# Nanobody variants against COP9 signalosome complex subunit 7b

This site on COP9 signalosome complex subunit 7b posed a problem of mixed chemistry. Its largely helical surface set leucines, alanines and a phenylalanine beside glutamines and serines, so a binder had to cover nonpolar groups while leaving polar ones access to water or a hydrogen-bond partner.

Target sequence: MAGEQKPSSNLLEQFILLAKGTSGSALTALISQVLEAPGVYVFGELLELANVQELAEGANAAYLQLLNLFAYGTYPDYIANKESLPELSTAQQNKLKHLTIVSLASRMKCIPYSVLLKDLEMRNLRELEDLIIEAVYTDIIQGKLDQRNQLLEVDFCIGRDIRKKDINNIVKTLHEWCDGCEAVLLGIEQQVLRANQYKENHNRTQQQVEAEVTNIKKTLKATASSSAQEMEQQLAERECPPHAEQRQPTKKMSKVKGLVSSRH

Starting nanobody, numbered sequentially along the chain: EVQLVESGGGLVKPGGSLRLSCAASGFTDSSLLTFWFRQAPGKEREFVSAIDGKGNLWYADSVKGRFTISRDNAKNSLYLQMNSLRAEDTAVYYCVTIVTPLGNQFIYWGQGTLVTVSS

Here is the predicted structure of the unmutated complex.
């Protein structure tokens, strides 16, 4: 029973399968088809194939350079090296322009039309907008054209290939994110500790106030058996009716923080 | 639905010849690029030959001079004439077509036809 390998429904995986068995000038024909294929925007797995890397040693090295350009480069990179690279079909040019937009979107959320027109070598604003609309329709990017401010706002875009040299920066960014999360956790723990300390101090202060009130009541009862007591009563009764009651401002005992402890 | 059906495989002695056919159905346009691949048991799939819509031809070094690829547009069929067959040519042979109708790209695989070269 043959171990027949079924083709994948993923177009890139089908191209990988074809490329593994192909060499020489036939591989360049296949690469040209890959670069025209709608829905294929990552090329790193193709580049890792030994037979693709072998193109560097022959007459077809320009096709390896072109594949590297589509994986990691932009349309300005193509223009800068145009004389050493194969001519692009219209479909291949459009794909590279879409990949250029994706690369710009990785650096800036709002991309000015002036940057897009320059990098894509387009003079016609309608033509630029049609290219962007196609990118949105095919889910290469998700975003909006802002014609008033002449910019493209990108909310999401597809990923491109990542060079091995960029992996260290990605790891560093992930470490920084983890450190930030740990710092937030430590901050939350400190706020809980402060809230608990404040609540305990508040309870001690309240107990001290209650103790002072009790002592004052005892002192007043002790002095009540003397003739000075009667005078104090007469003075207190006279003072009570005429004055507007002072608002007790009142200690804002809860200012403290029921806010902090109500966090979860 | 497009289908590719290979035929013409069989048992043949070393030095013999076979002609493989790949018939396309459910598709009216000529393919842009069609491959013959082969896979021997326990080995990886290997490129054999290719032809594009312009008539450019490609052959693996192992088969050059012995195999000939051709196309009959009237029958919507692709052929691989295999001469001077050797034991190492024993494999399942597949046709694979890449077509680009209206800017979309599709890859179709045949089911394969077995070629056995043995004395």
């Amino acid at each position: 029973m043959a171990g027949e390998q079924k083709p994948s429904s993923n177009l890139l995986e089908q191209f990988i399968l074809l490329a593994k068995g192909t060499s020489g000038s036939a591989l360049t024909a296949l690469i040209s088809q890959v670069l025209e294929a709608p829905g294929v925007y990552v090329f790193g797995e193709l580049l890792e194939l030994a037979n693709v890397q072998e193109l560097a040693e022959g007459a077809n090295a320009a096709y390896l350079q072109l594949l590297n350009l589509f994986a990691y480069g932009t349309y300005p990179d193509y223009i800068a090296n145009k004389e050493s690279l194969p001519e692009l079909s219209t479909a291949q040019q459009n794909k590279l322009k879409h990949l250029t937009i994706v690369s710009l979107a990785s650096r800036m959320k709002c991309i000015p039309y002036s940057v897009l027109l320059k990098d894509l070598e387009m003079r016609n604003l309608r033509e630029l907008e049609d290219l962007i609309i196609e990118a949105v329709y095919t889910d290469i990017i998700q975003g909006k054209l802002d014609q008033r401010n002449q910019l493209l706002e990108v909310d999401f875009c597809i990923g491109r290939d990542i060079r091995k040299k960029d992996i260290n920066n990605i790891v560093k960014t992930l470490h920084e994110w983890c450190d930030g999360c740990e710092a937030v956790l430590l901050g939350i723990e400190q706020q809980v500790l402060r809230a608990n300390q404040y609540k305990e101090n508040h309870n001690r202060t309240q107990q001290q106030v209650e103790a002072e009130v009790t002592n004052i009541k005892k002192t007043l009862k002790a002095t009540a058996s003397s003739s000075a007591q009667e005078m104090e009563q007469q003075l207190a009764e006279r003072e009570c009716p005429p004055h507007a009651e002072q608002r007790q401002p009142t200690k804002k005992m809860s200012k403290v923080k029921g806010l902090v402890s109500s966090r979860h | 639905e497009v289908q590719l059906v290979e035929s013409g495989g069989g048992l043949v002695k070393p030095g013999g010849s076979l002609r493989l056919s790949c018939a396309a159905s459910g598709f009216t346009d000529s393919s842009l690029l069609t491959f013959w691949f082969r896979q021997a048991p326990g080995k990886e799939r290997e490129f054999v030959s290719a032809i594009d819509g312009k008539g450019n031809l490609w052959y693996a070094d192992s088969v050059k001079g012995r195999f000939t690829i051709s196309r009959d547009n009237a029958k919507n069929s692709l052929y691989l004439q295999m001469n001077s067959l050797r034991a190492e040519d024993t494999a399942v042979y597949y046709c694979v077509t890449i077509v680009t109708p209206l800017g979309n790209q599709f890859i179709y695989w045949g089911q394969g036809t077995l070629v056995t070269v043995s004395s």

All structures and outcomes here came from a computational model and, though plausible, were not verified by experiment.

In the starting complex, the binder's Phe37, Val96, Ile98, Ile107 and Trp109 surrounded target Leu18. Binder Leu33, Phe35 and Trp58 lay along the helix from target Ser25 to Gln33, and binder Phe47 made a backbone-to-backbone hydrogen bond with target Gly21. Each design was made from, and compared with, the best so far, called the incumbent.

## 1. Positions 29 and 105

With phenylalanine in place of Asp29 in CDR1 and tyrosine in place of Gln105 in CDR3, the nanobody was far less likely to bind, by the model. Binder Asp29 had made no steady contact, whereas Gln105 had rested against target Phe15 and Ala37 and hydrogen-bonded to the backbone and side chain of Gln33. The variant could not be placed reliably, and neither swap could be blamed alone.

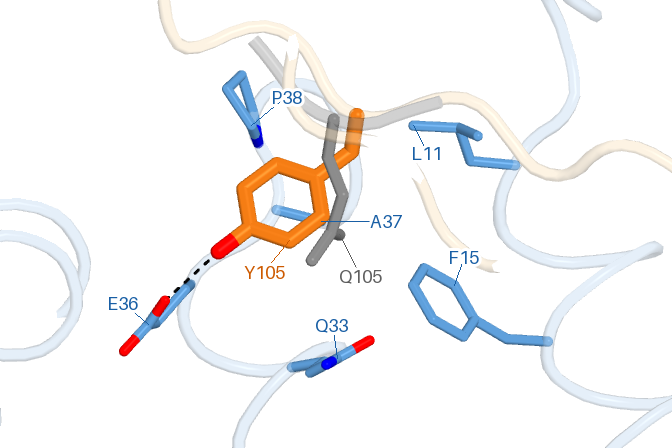
Tyrosine (orange) in place of Gln105 (gray), with target residues in blue, including Phe15, Gln33 and Ala37. Dashes in these pictures mark polar contacts in a single prediction; the text follows the consensus of the predictions, so the two can differ.

## 2. Positions 35 and 58

Asparagine in place of Phe35 in CDR1, together with leucine in place of Trp58 in CDR2, was predicted to impair binding severely. Phe35 had covered target Leu30, and Trp58 had lain across target Ser25, Ala26 and Ala29. No dependable pose remained. Removing both aromatic rings probably cost too much buried surface, though their shares could not be separated.

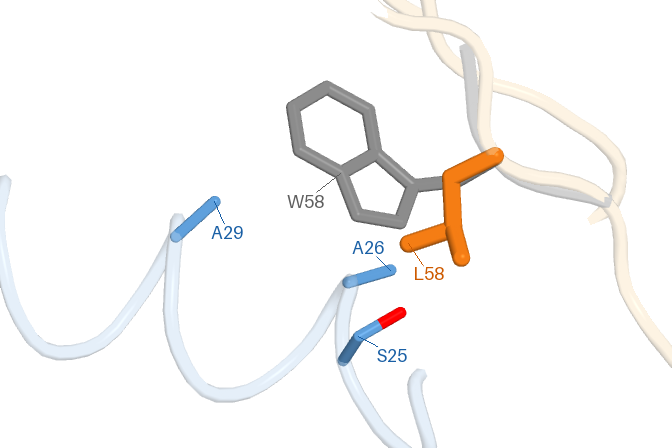
Leucine in place of Trp58, laid onto the earlier pose beside target Ser25, Ala26 and Ala29.

## 3. Positions 33 and 103

Methionine in place of Leu33 in CDR1 and valine in place of Gly103 in CDR3 left predicted binding about the same. Methionine met target Ala29 and Gln33 as leucine had, consistent with their similar size and nonpolar character. Val103 did not keep glycine's faint touch on target Pro38, and binder Gln105 lost its contact with target Phe15 and its hydrogen bond to the Gln33 side chain. Neither swap was kept.

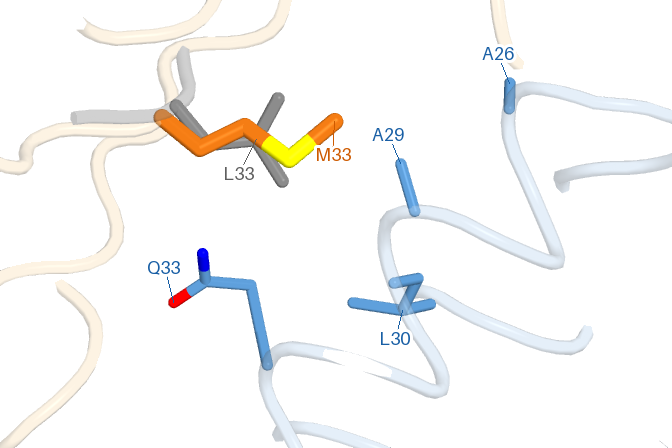
Methionine in place of binder Leu33, with target Ala26, Ala29, Leu30 and Gln33.

## 4. Positions 58 and 107

The predicted effect of tyrosine in place of Trp58 and tryptophan in place of Ile107 in CDR3 was strongly negative. Ile107 had fitted among target Leu11, Gln14, Phe15 and Leu18. Tryptophan may have been too bulky there, or tyrosine may have covered the patch around target Ala26 less well. Without a trustworthy pose, both explanations stayed open.

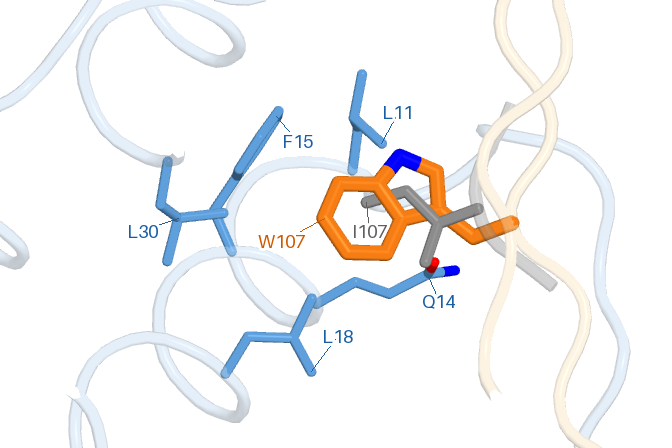
Tryptophan in place of Ile107, with target Leu11, Gln14, Phe15 and Leu18.

## 5. Position 96

Methionine in place of Val96, at the base of CDR3, was expected to reduce affinity sharply. Valine had sat against target Leu18, and the variant found no convincing position on the target. Since methionine is also nonpolar, its extra length in a crowded spot was the likelier cause.

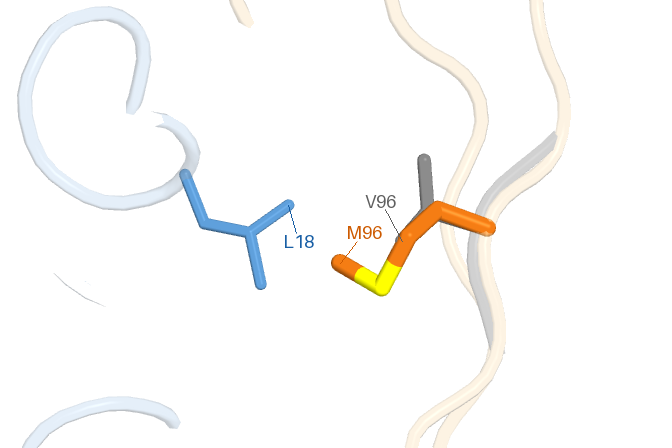
Methionine in place of Val96, laid onto the earlier pose beside target Leu18.

## 6. Position 96

A design with leucine in place of Val96 was far inferior by the score. It too lacked a reliable pose. Leucine is only one carbon larger than valine but branches farther from the backbone, so this result and the methionine result suggested that the space beside target Leu18 suited a short, compact side chain.

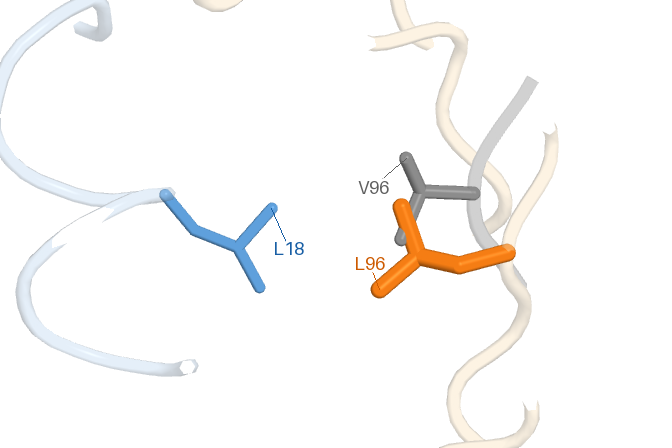
Leucine in place of Val96, with target Leu18.

## 7. Positions 33 and 96

Valine in place of Leu33 and isoleucine in place of Val96 made binding much less likely, by the model. The complex was too uncertain to read. Isoleucine kept valine's branching but might still have crowded target Leu18, while the shorter Val33 might have fallen short of target Ala29 and Gln33. Either swap could have been responsible.

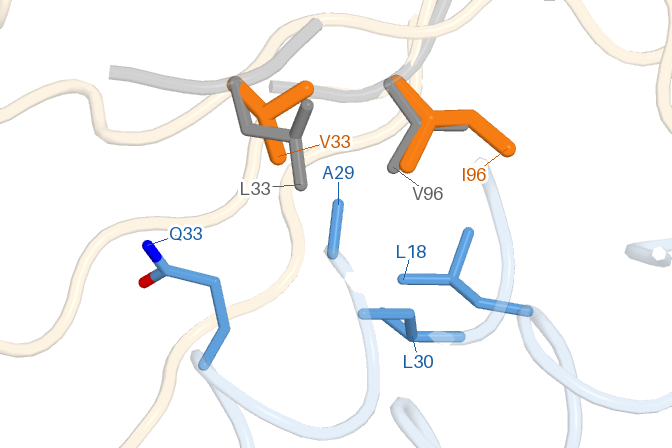
Valine in place of Leu33 and isoleucine in place of Val96, laid onto the earlier pose with target Leu18, Ala29, Leu30 and Gln33.

## 8. Position 35

For valine in place of Phe35, the predicted effect was large and negative. The ring had reached target Leu30, and no credible pose formed without it. Nonpolar character alone was apparently insufficient, and the position seemed to need reach as well.

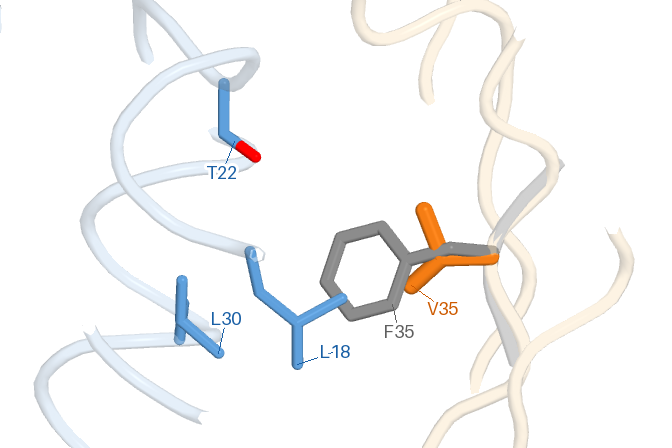
Valine in place of Phe35, laid onto the earlier pose with target Leu18, Thr22 and Leu30.

## 9. Position 103

Valine in place of Gly103, this time alone, was expected to leave affinity essentially unchanged. Like glycine, it only grazed target Pro38, although binder Gln105 again lost contact with target Phe15. Position 103 appeared to lie at the edge of the interface, where a small side chain mattered little. The starting design remained the incumbent.

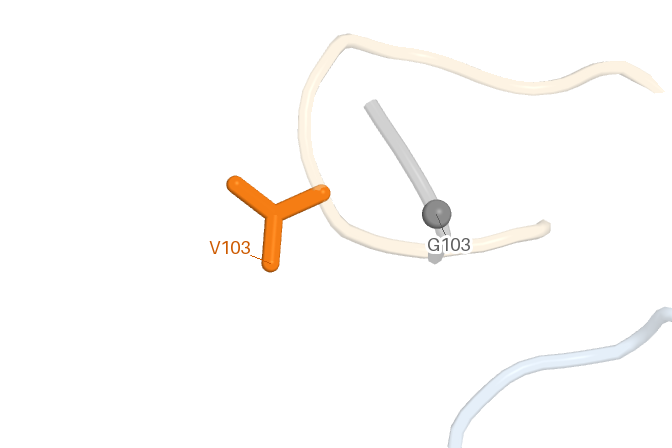
Valine in place of Gly103, with the old binder laid onto the new pose and no target residue near enough to draw.

## 10. Position 98

Arginine in place of Ile98 in CDR3 was predicted to impair binding greatly. Isoleucine had bridged target Leu18 and Gln33, and the variant gave no dependable complex. Burying a long, charged side chain beside a leucine is usually costly, which plausibly explained the result.

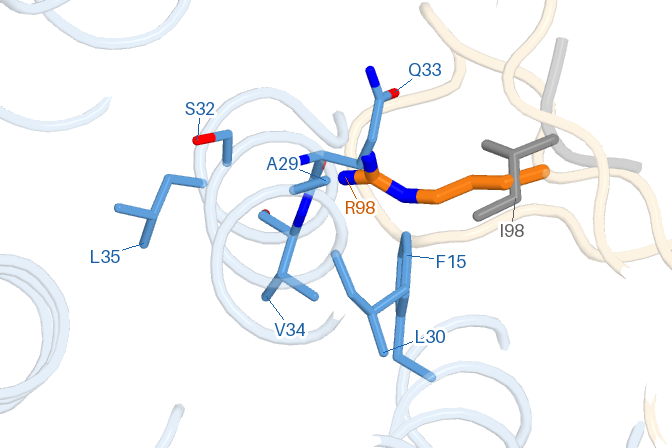
Arginine in place of Ile98, laid onto the earlier pose among target residues including Phe15, Leu30 and Gln33.

## 11. Position 105

Phenylalanine in place of Gln105 was expected to enhance affinity greatly. The ring gave up glutamine's hydrogen bonds to target Gln33 and its contact with Phe15, but lay against target Leu11, Gln33, Glu36, Ala37 and Pro38. Binder Leu32 also came into contact with target Gln33. Broader packing seemingly outweighed the lost hydrogen bonds, and this design became the incumbent.

Tyrosine, tried here in design 1, differs only by a hydroxyl. Either that group or the accompanying swap at binder position 29 presumably accounted for the contrast.

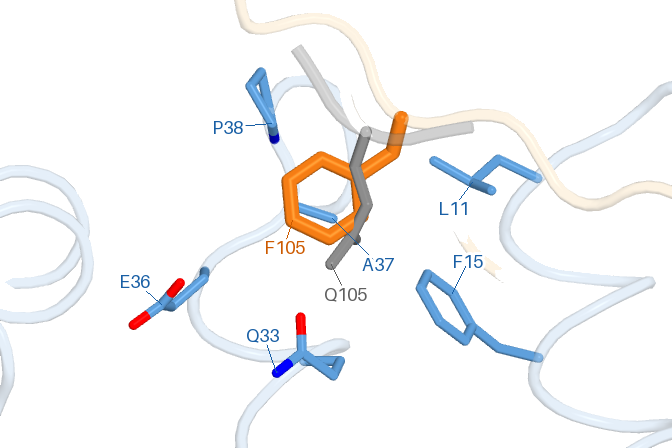
Phenylalanine in place of Gln105, with target Leu11, Phe15, Gln33, Glu36, Ala37 and Pro38.

## 12. Position 107

With Phe105 carried forward, leucine in place of Ile107 was far inferior to the incumbent by the score. Leucine still touched target Gln14 and Phe15 but lost Leu11 and Leu18. Because the two side chains are isomers, the difference pointed to shape, with isoleucine's branching better matched to this helix face.

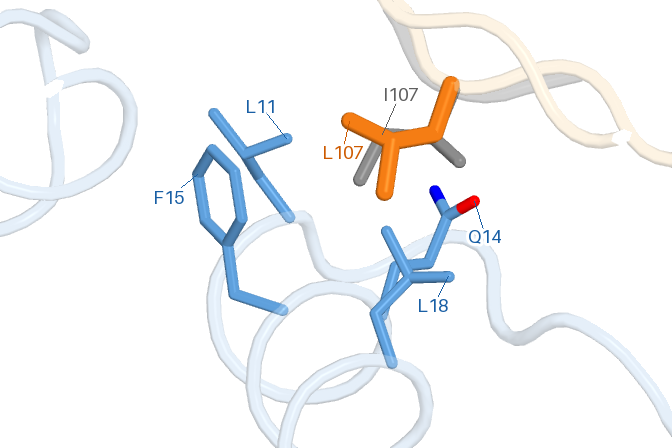
Leucine in place of Ile107, with target Leu11, Gln14, Phe15 and Leu18.

## 13. Positions 32 and 35

Isoleucine in place of Leu32 and leucine in place of Phe35, both in CDR1, were predicted to impair binding. Ile32 preserved the contact with target Gln33. In the incumbent, Phe35 touched both target Leu18 and Leu30, but Leu35 reached only Leu30, and binder Trp109 also lost target Leu17. Thinner packing around Leu18 was a reasonable explanation, although the swaps were not tested separately.

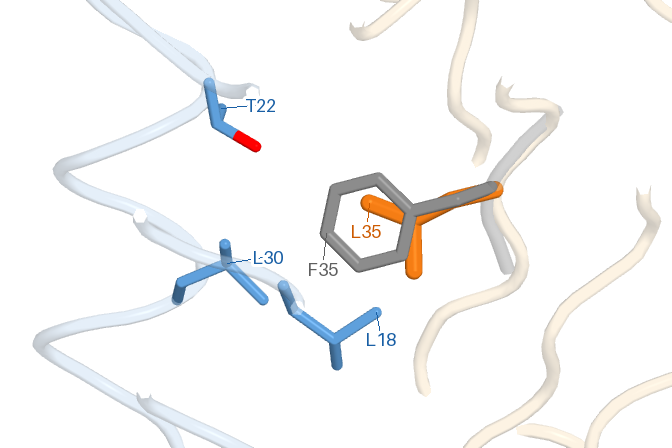
Leucine in place of Phe35, with target Leu18, Thr22 and Leu30.

## 14. Positions 57 and 101

The predicted effect of lysine in place of Leu57 in CDR2 and leucine in place of Pro101 in CDR3 was positive. Neither position touched the target steadily before or after, and binder Trp58 lost a hydrogen bond that it had made to the backbone of target Ser25 in the incumbent. The contacts did not explain the gain. Both swaps joined Phe105 in the new incumbent.

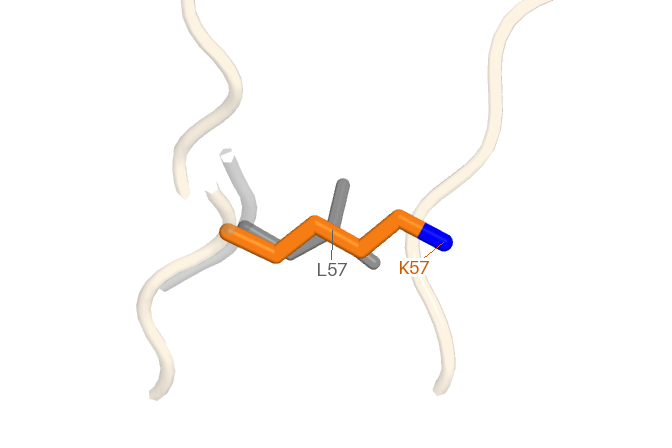
Lysine in place of Leu57, with no target residue near enough to draw.

## 15. Positions 58 and 98

With asparagine in place of Trp58 and tyrosine in place of Ile98, the design was much less likely to bind, by the model. The pose shifted. Asn58 hydrogen-bonded to the backbone of target Ser23, Ser25 and Ala26 and to the Ser25 side chain, but did not reach Ala29. Tyr98 met target Phe15 instead of Leu18 and Gln33.

Elsewhere, binder Leu32 left target Gln33 and binder Phe37 left target Gly21, while binder Phe47 traded its backbone hydrogen bond with Gly21 for simple contact. The new polar bonds apparently could not repay these losses, whichever swap caused them.

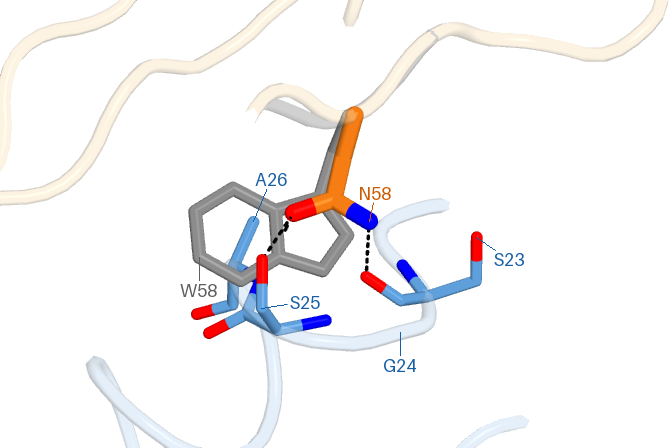
Asparagine in place of Trp58, with the old binder laid onto the new pose beside target Ser23, Gly24, Ser25 and Ala26.

## What the predictions favored

Design 14 ranked best overall and was far more likely to bind than the start, by the model. It carried lysine in place of Leu57, leucine in place of Pro101 and phenylalanine in place of Gln105, and its interface was predicted with confidence.

Final sequence: EVQLVESGGGLVKPGGSLRLSCAASGFTDSSLLTFWFRQAPGKEREFVSAIDGKGNKWYADSVKGRFTISRDNAKNSLYLQMNSLRAEDTAVYYCVTIVTLLGNFFIYWGQGTLVTVSS

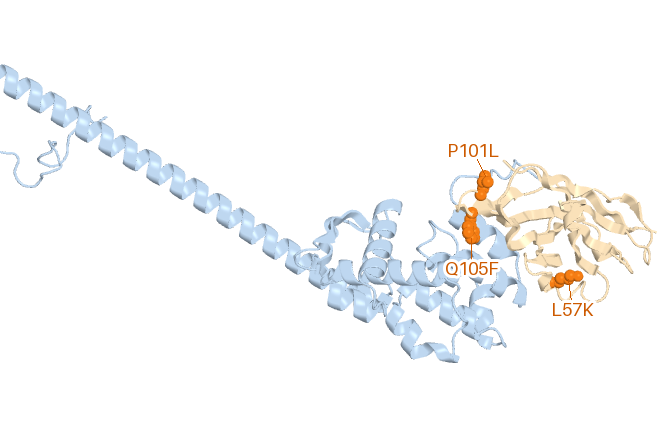
The whole final complex, with the target pale blue, the binder pale orange and the side chains that differ from the start as orange spheres.

The predictions favored a closely fitted nonpolar surface around target Leu18, built from the binder's compact Val96, branched Ile98 and Ile107, and aromatic Phe35, which also covered target Leu30. Framework Phe37, Phe47 and Trp109 contributed contacts but were never varied. Binder Leu32, Leu33 and Trp58 lined the helix leading to target Gln33, though they were changed only in paired swaps. The clearest gain came from phenylalanine at 105, facing target Leu11 and the stretch from Gln33 to Pro38.

The swaps to avoid, by the model, were longer side chains at 96, arginine at 98, a small side chain at 35 and altered branching at 107. Nonpolar side chains were favored only where their size and shape fitted, and added hydrogen bonds did not appear to make up for disturbed packing.